# A nanobody against ribonuclease P protein

The ribonuclease P protein component from Candidatus Woesebacteria presents a mixed surface: a β-strand and nonpolar side chains surrounded by lysines. A binder must cover the greasy part while accommodating backbone polar groups and considerable positive charge. All structures and binding effects here are predictions, not laboratory measurements.

Target sequence: MTLGRQFTLKKTTEFKEVIKNGKKLNSDSFIFYYLKSADQSNSRFGFIISKKVSNKASLRNRSKRAMSEAVRRIAFTIENPVDCVFVAKSDIIKKYTSDLIHETESIFEKAKLVSK

Starting nanobody: QVQLVESGGGVVQPGRSLRLSCAASGSISDIFTMGWYRQAPGKQRELVASILVFNDDTNYADSVKGRFTISRDNSKNTMYLQMNSLKPEDTAVYYCYARLLRISGGGSEGDTEYWGQGTQVTVSS

Numbering is sequential along each chain, with no antibody scheme. Initially, the binder's CDR3 runs along the target's Phe47–Ile49 strand, while CDR1 and CDR2 meet target Ile19. Each candidate changes the incumbent, the best design so far.

## 1. Gly105Val/Gly106Lys

Predicted affinity after Gly105Val/Gly106Lys is sharply reduced. In the incumbent's CDR3, Gly105 grazes target Lys64, and Gly106 forms backbone hydrogen bonds with target Leu9 and Phe47. The candidate has no reliable pose. Added bulk or positive charge may disrupt this stretch, and both changes are dropped.

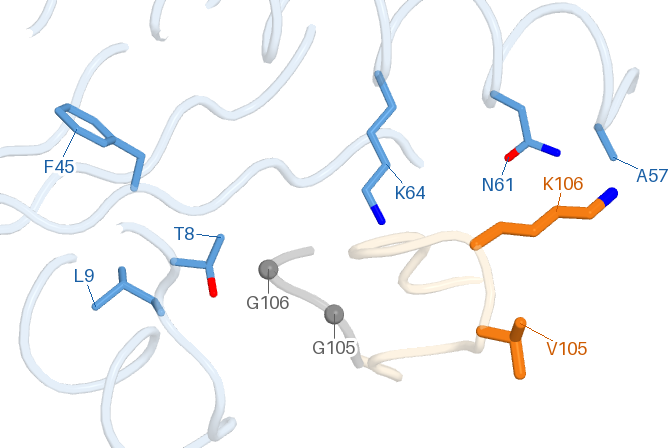
Gly106Lys/Gly105Val laid onto the incumbent's pose near target Thr8, Leu9 and Lys64, with old side chains gray, new ones orange and target residues blue. The close-ups each come from a single predicted structure, whose polar contacts are dashed; the text follows the consensus of the predictions, so the two can differ.

## 2. Arg99Ser/Gly106Ser

Judged against the incumbent, the Arg99Ser/Gly106Ser candidate's modelled hold is neither firmer nor looser. Serine at CDR3 position 99 gives up the contact with target Lys52, which binder Tyr37, Tyr97 and Glu113 now engage. Binder Ser106 trades the glycine's backbone bonds for contact with target Thr8. Gains and losses may cancel; the incumbent stays.

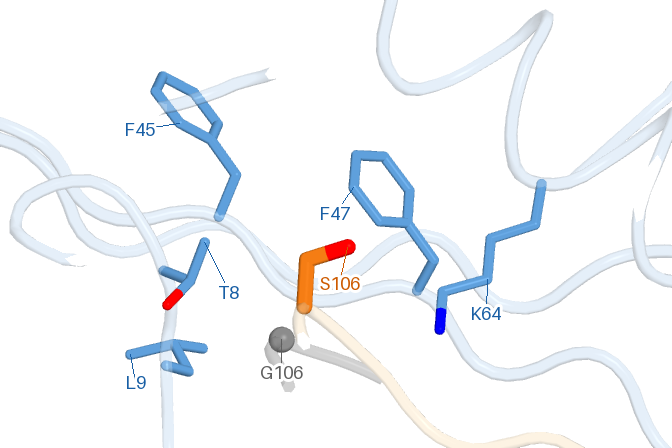
Gly106Ser beside target Thr8, Leu9 and Phe47.

## 3. Ile103Phe/Glu113Tyr

The Ile103Phe/Glu113Tyr candidate is predicted to bind less tightly. In CDR3, Ile103 rests against target Thr12 and Phe15, while Glu113 has no lasting contact. The candidate cannot be placed with confidence. A ring may crowd position 103, or losing an acid may hurt against this basic surface. Neither change is kept.

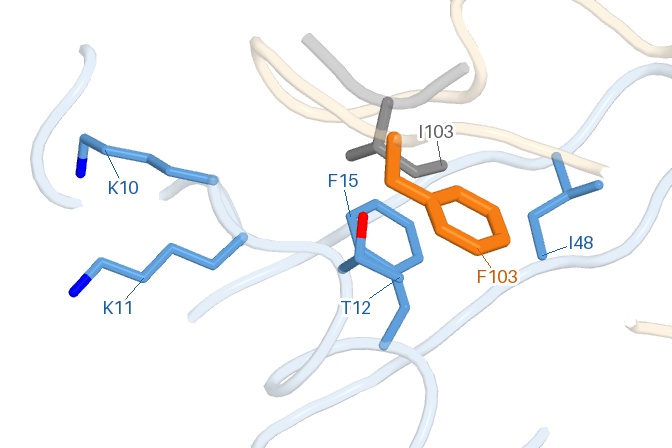
Ile103Phe near target Lys10, Thr12 and Phe15.

## 4. Gly107Phe

The computed binding call for Gly107Phe is no change. This CDR3 glycine only skims target Leu9, Phe15, Phe47 and Lys64. The new ring lies against Phe47 and Lys64, and binder Ile103 gains target Lys10. There is apparently room here, but the contacts do not explain why filling it brings no benefit. The incumbent stands.

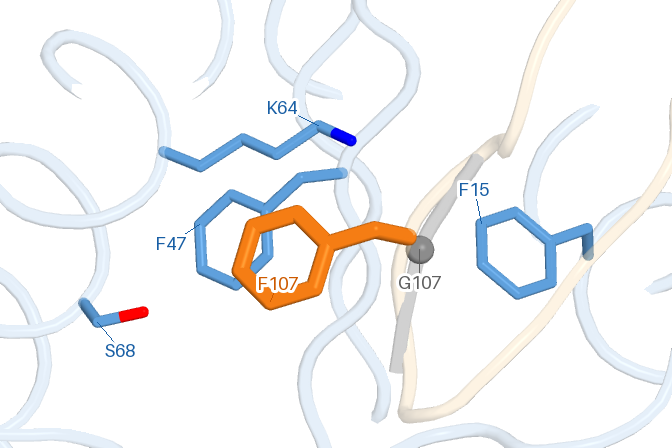
Gly107Phe beside target Phe47 and Lys64.

## 5. Asp57Gly/Gly106Ser

Asp57Gly/Gly106Ser greatly weakens predicted affinity, leaving no dependable pose. The changes remove CDR2's salt bridge to target Lys24 and replace the CDR3 glycine bonded to target Leu9 and Phe47. Since Gly106Ser is tolerated in candidate 2, suspicion falls on the lost aspartate, though Arg99Ser may compensate there. Both changes are discarded.

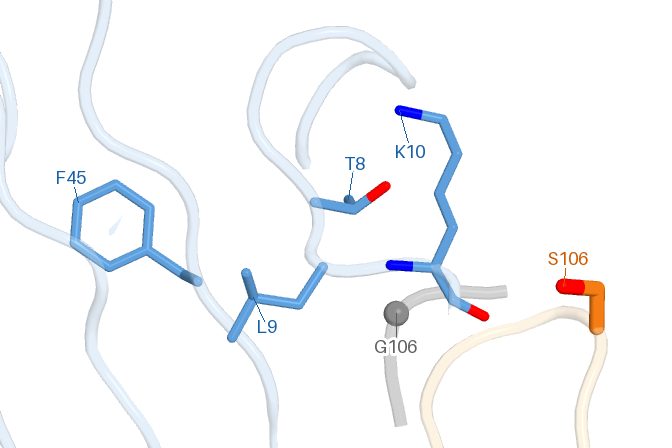
Gly106Ser laid onto the incumbent's pose near target Thr8, Leu9 and Phe45.

## 6. Gly105Asp/Asp111Tyr

Modelled affinity after Gly105Asp/Asp111Tyr falls steeply. The incumbent's Asp111, in CDR3, touches target Ser50 and hydrogen-bonds with Lys51, while its Gly105 sits loosely by target Lys64. No convincing pose emerges. Tyrosine may disturb the Lys51 contacts, or position 105 may need glycine's flexibility, which would also fit candidate 1. The incumbent remains.

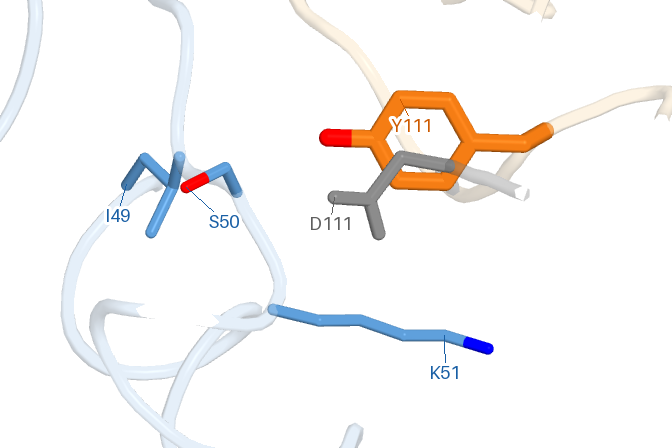
Asp111Tyr near target Ile49, Ser50 and Lys51.

## 7. Arg99Met/Ser108Arg

Against the incumbent, the Arg99Met/Ser108Arg candidate's predicted hold is far looser. In CDR3, Arg99 touches target Lys52, and Ser108 hydrogen-bonds to the backbone of target Phe47 and Ile49. The candidate's placement is uncertain. A long cation plausibly fits poorly where serine sits so close to the strand, although methionine may contribute. Neither change survives.

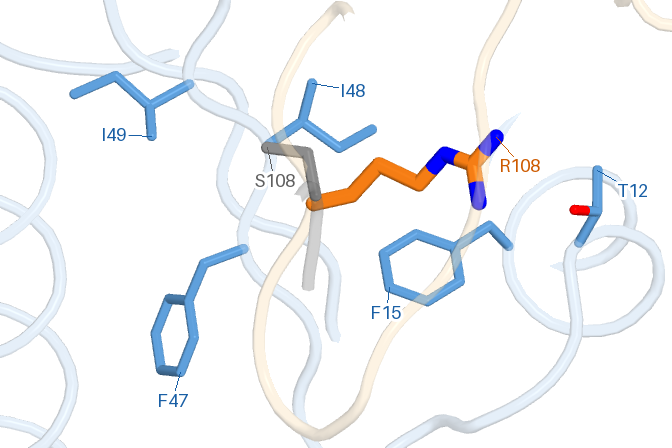
Ser108Arg near target Phe15, Phe47, Ile48 and Ile49.

## 8. Phe32Leu/Leu52Arg/Arg99Asn

The Phe32Leu/Leu52Arg/Arg99Asn candidate is expected to bind less tightly and is set aside. CDR1's Phe32 covers target Ile19 and Ile48, CDR2's Leu52 brushes target Ile19 and Tyr33, and CDR3's Arg99 meets target Lys52. Without a trustworthy new pose, shrinking the ring and putting charge beside the nonpolar patch are only possible causes.

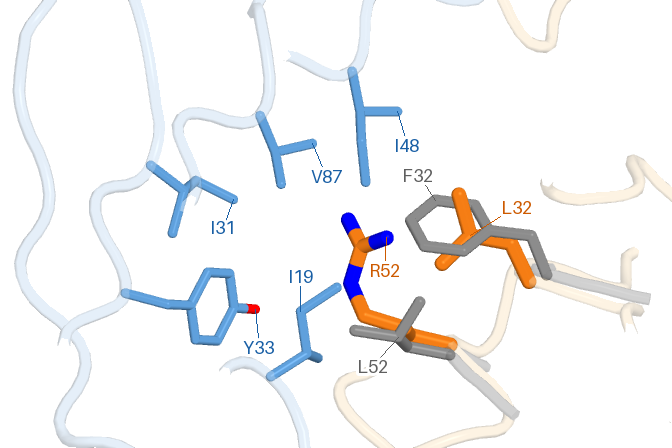
Leu52Arg/Phe32Leu near target Ile19, Tyr33 and Ile48.

## 9. Ile103Val/Gly107Phe/Ser108Ala

The predicted binding call for Ile103Val/Gly107Phe/Ser108Ala is a gain, making this the incumbent. In CDR3, Val103 keeps target Thr12 and Phe15 and adds Lys10, while Phe107 again meets target Phe47 and Lys64. Binder Ala108 nestles against target Phe15 and Ile48, and now pairs through its own backbone with Ile49 as well as Phe47. Binder Asp30 and Phe54 gain target Thr12 and Phe15, respectively.

A methyl group probably suits this nonpolar spot better than serine's hydroxyl. Gly107Phe alone is neutral, so the gain seems to need at least one of the other changes.

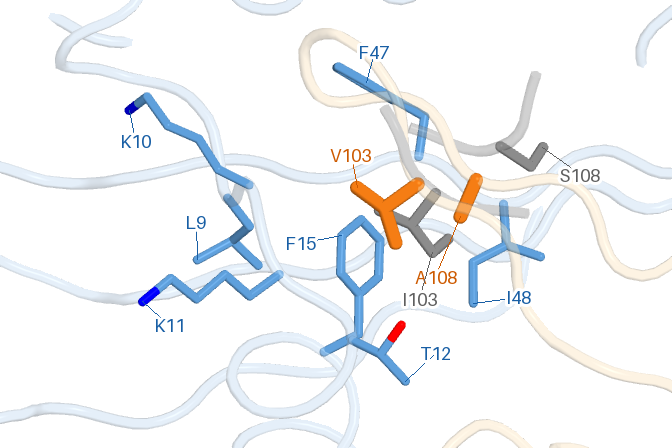
Ser108Ala/Ile103Val beside target Thr12, Phe15, Phe47 and Ile48.

## 10. Gly110Ile

Gly110Ile improves predicted affinity and is carried forward. The CDR3 glycine makes only glancing contact with target Ile49 and Ser50. Isoleucine lies against Ile48 and Ser50 and forms backbone hydrogen bonds with Ile49 and Lys51. Binder Glu109 gains a salt bridge to target Arg60, while some contacts with target Thr12 and Ser50 elsewhere lapse. This isolated change likely works because a β-branched residue favors strand geometry while burying nonpolar surface.

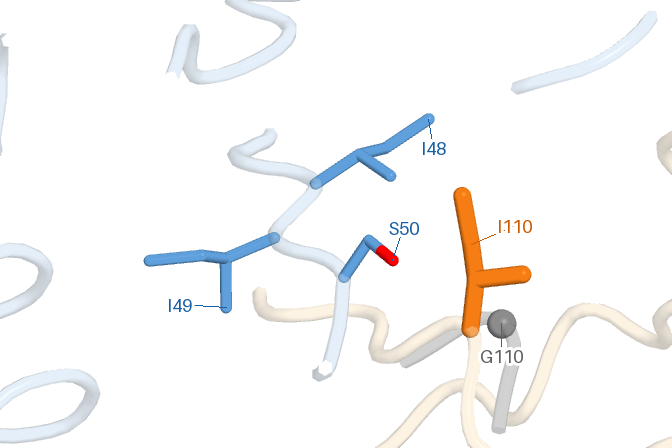
Gly110Ile along target Ile48, Ile49 and Ser50.

## 11. Leu52Asn/Arg99Glu

Computed affinity after Leu52Asn/Arg99Glu is improved, and both changes are kept. In CDR2, Asn52 stays marginal, only grazing target Ile19. In CDR3, Glu99 forms a salt bridge with target Lys52, where arginine had set like charges together. Charge complementarity is the likelier explanation, though neither change is tested alone.

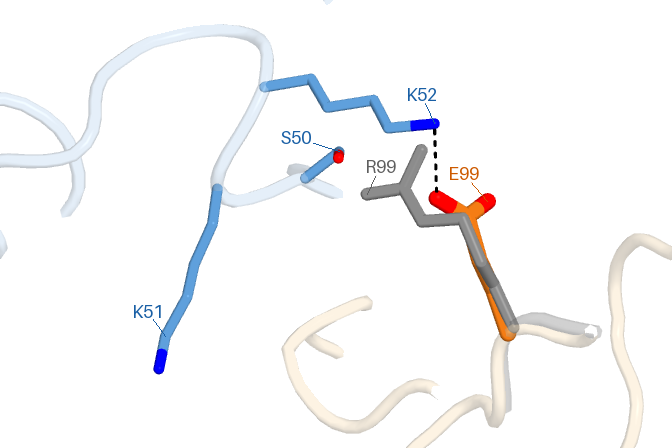
Arg99Glu beside target Ser50, Lys51 and Lys52.

## 12. Asp30Glu/Asp111Asn

Relative to the incumbent, the Asp30Glu/Asp111Asn candidate's predicted hold is about the same. In CDR1, Glu30 loses the aspartate's faint contact with target Thr12. In CDR3, Asn111 touches target Lys51 just as aspartate does, suggesting that charge is dispensable here. The incumbent is retained.

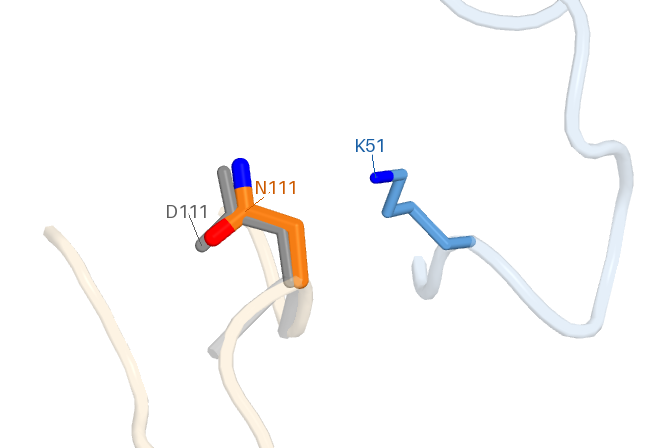
Asp111Asn beside target Lys51.

## 13. Phe54Val/Tyr97Asp

The Phe54Val/Tyr97Asp candidate binds less tightly in the prediction and is not kept. In CDR2, Val54 retains target Lys16 and Ile19 and adds Lys20. At the base of CDR3, Asp97 turns a slight contact with target Lys52 into a salt bridge. These contacts do not explain the loss. Valine may bury less surface than phenylalanine, or Tyr97 may support the binder's loop.

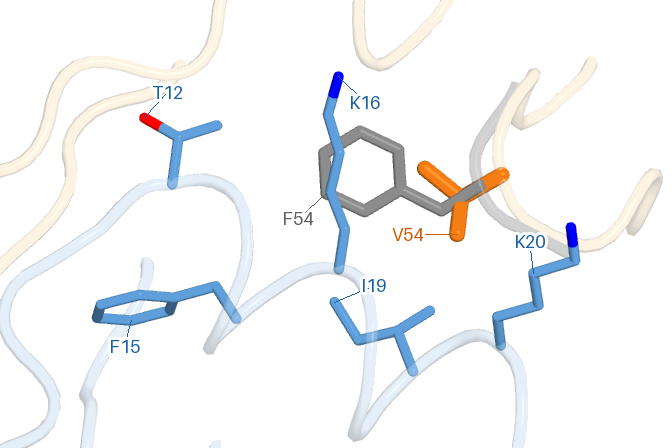
Phe54Val near target Phe15, Lys16, Ile19 and Lys20.

## 14. Leu101Ile/Phe107Met

The modelled binding call for Leu101Ile/Phe107Met is a gain, and the candidate becomes the incumbent. Both CDR3 positions keep their partners: target Ile48 for Ile101, and target Phe47 and Lys64 for Met107. Binder Val103 loses target Lys10 and Lys11. A subtler improvement in shape fit is possible, but the contacts do not show which change helps.

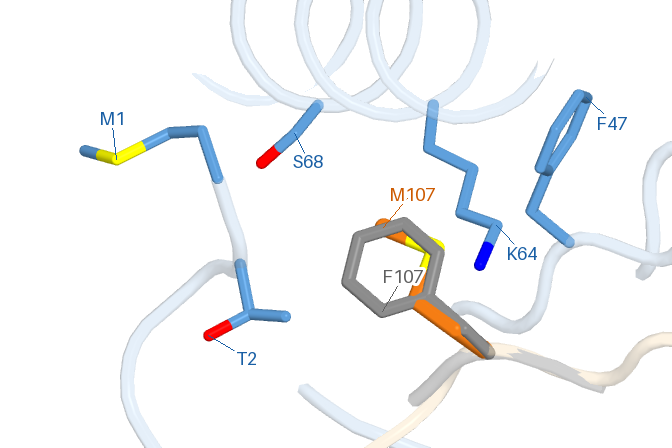
Phe107Met beside target Phe47, Lys64 and Ser68.

## 15. Met107Gly/Ile110Gly

Met107Gly/Ile110Gly severely weakens predicted affinity and is rejected. In CDR3, Gly107 merely skims target Phe15, Phe47 and Lys64. Gly110 keeps the backbone bond to target Ile49 but loses Ile48, Ser50 and Lys51. Binder Glu99's salt bridge and Gly106's bond to target Leu9 also disappear. Stripping both side chains probably loosens the whole loop, consistent with candidate 10.

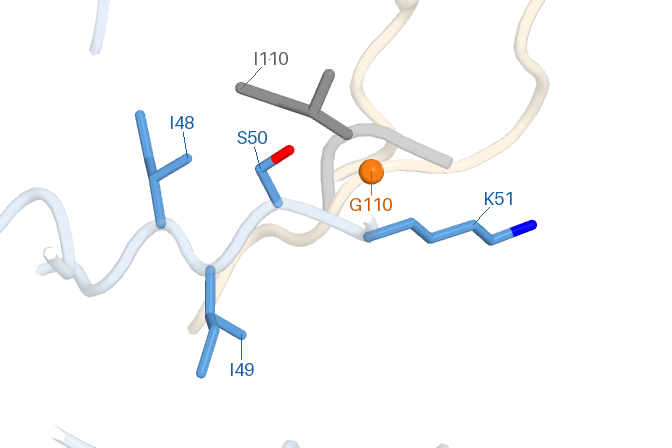
Ile110Gly along target Ile48, Ile49, Ser50 and Lys51.

## The resulting design

Candidate 14 is the best overall, with a confidently modelled interface and predicted binding far stronger than at the start. It carries Leu52Asn/Arg99Glu/Leu101Ile/Ile103Val/Gly107Met/Ser108Ala/Gly110Ile.

Final sequence: QVQLVESGGGVVQPGRSLRLSCAASGSISDIFTMGWYRQAPGKQRELVASINVFNDDTNYADSVKGRFTISRDNSKNTMYLQMNSLKPEDTAVYYCYAELIRVSGGMAEIDTEYWGQGTQVTVSS

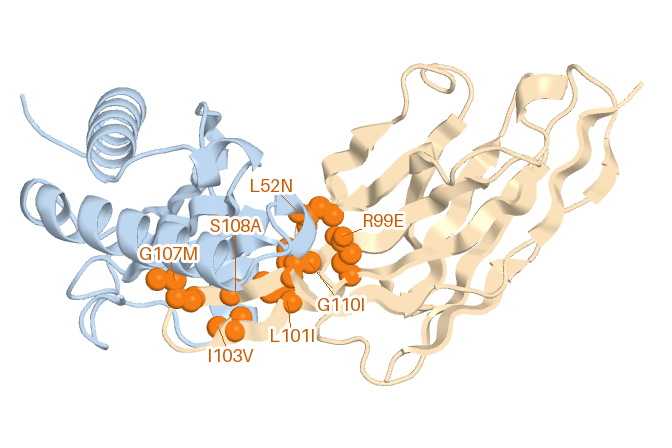
The final complex, with the target pale blue, the binder pale orange and side chains that differ from the start as orange spheres.

## What this target wants

The predictions favor a CDR3 that pairs its backbone with target Phe47, Ile49 and Lys51, using glycine at binder position 106, small nonpolar alanine at 108 and branched isoleucine at 110. The last has the most direct support. Around this strand they favor nonpolar cover: binder Ile101 on target Ile48, Val103 on target Thr12 and Phe15, Met107 on target Phe47 and Lys64, and binder Phe32 and Phe54 around target Ile19.

At the rim, the favored design sets acids against bases: binder Asp57 with target Lys24, Glu99 and Glu113 with target Lys52, and Glu109 with target Arg60 and Lys64. An extra salt bridge does not guarantee a predicted gain.

The predictions argue against replacing binder Gly105 or Asp57, adding positive charge at 52, 106 or 108, placing rings at 103 or 111, shrinking those at 32 or 54, and returning 107 and 110 to glycine. These warnings all come from combined changes, so each individual one remains provisional.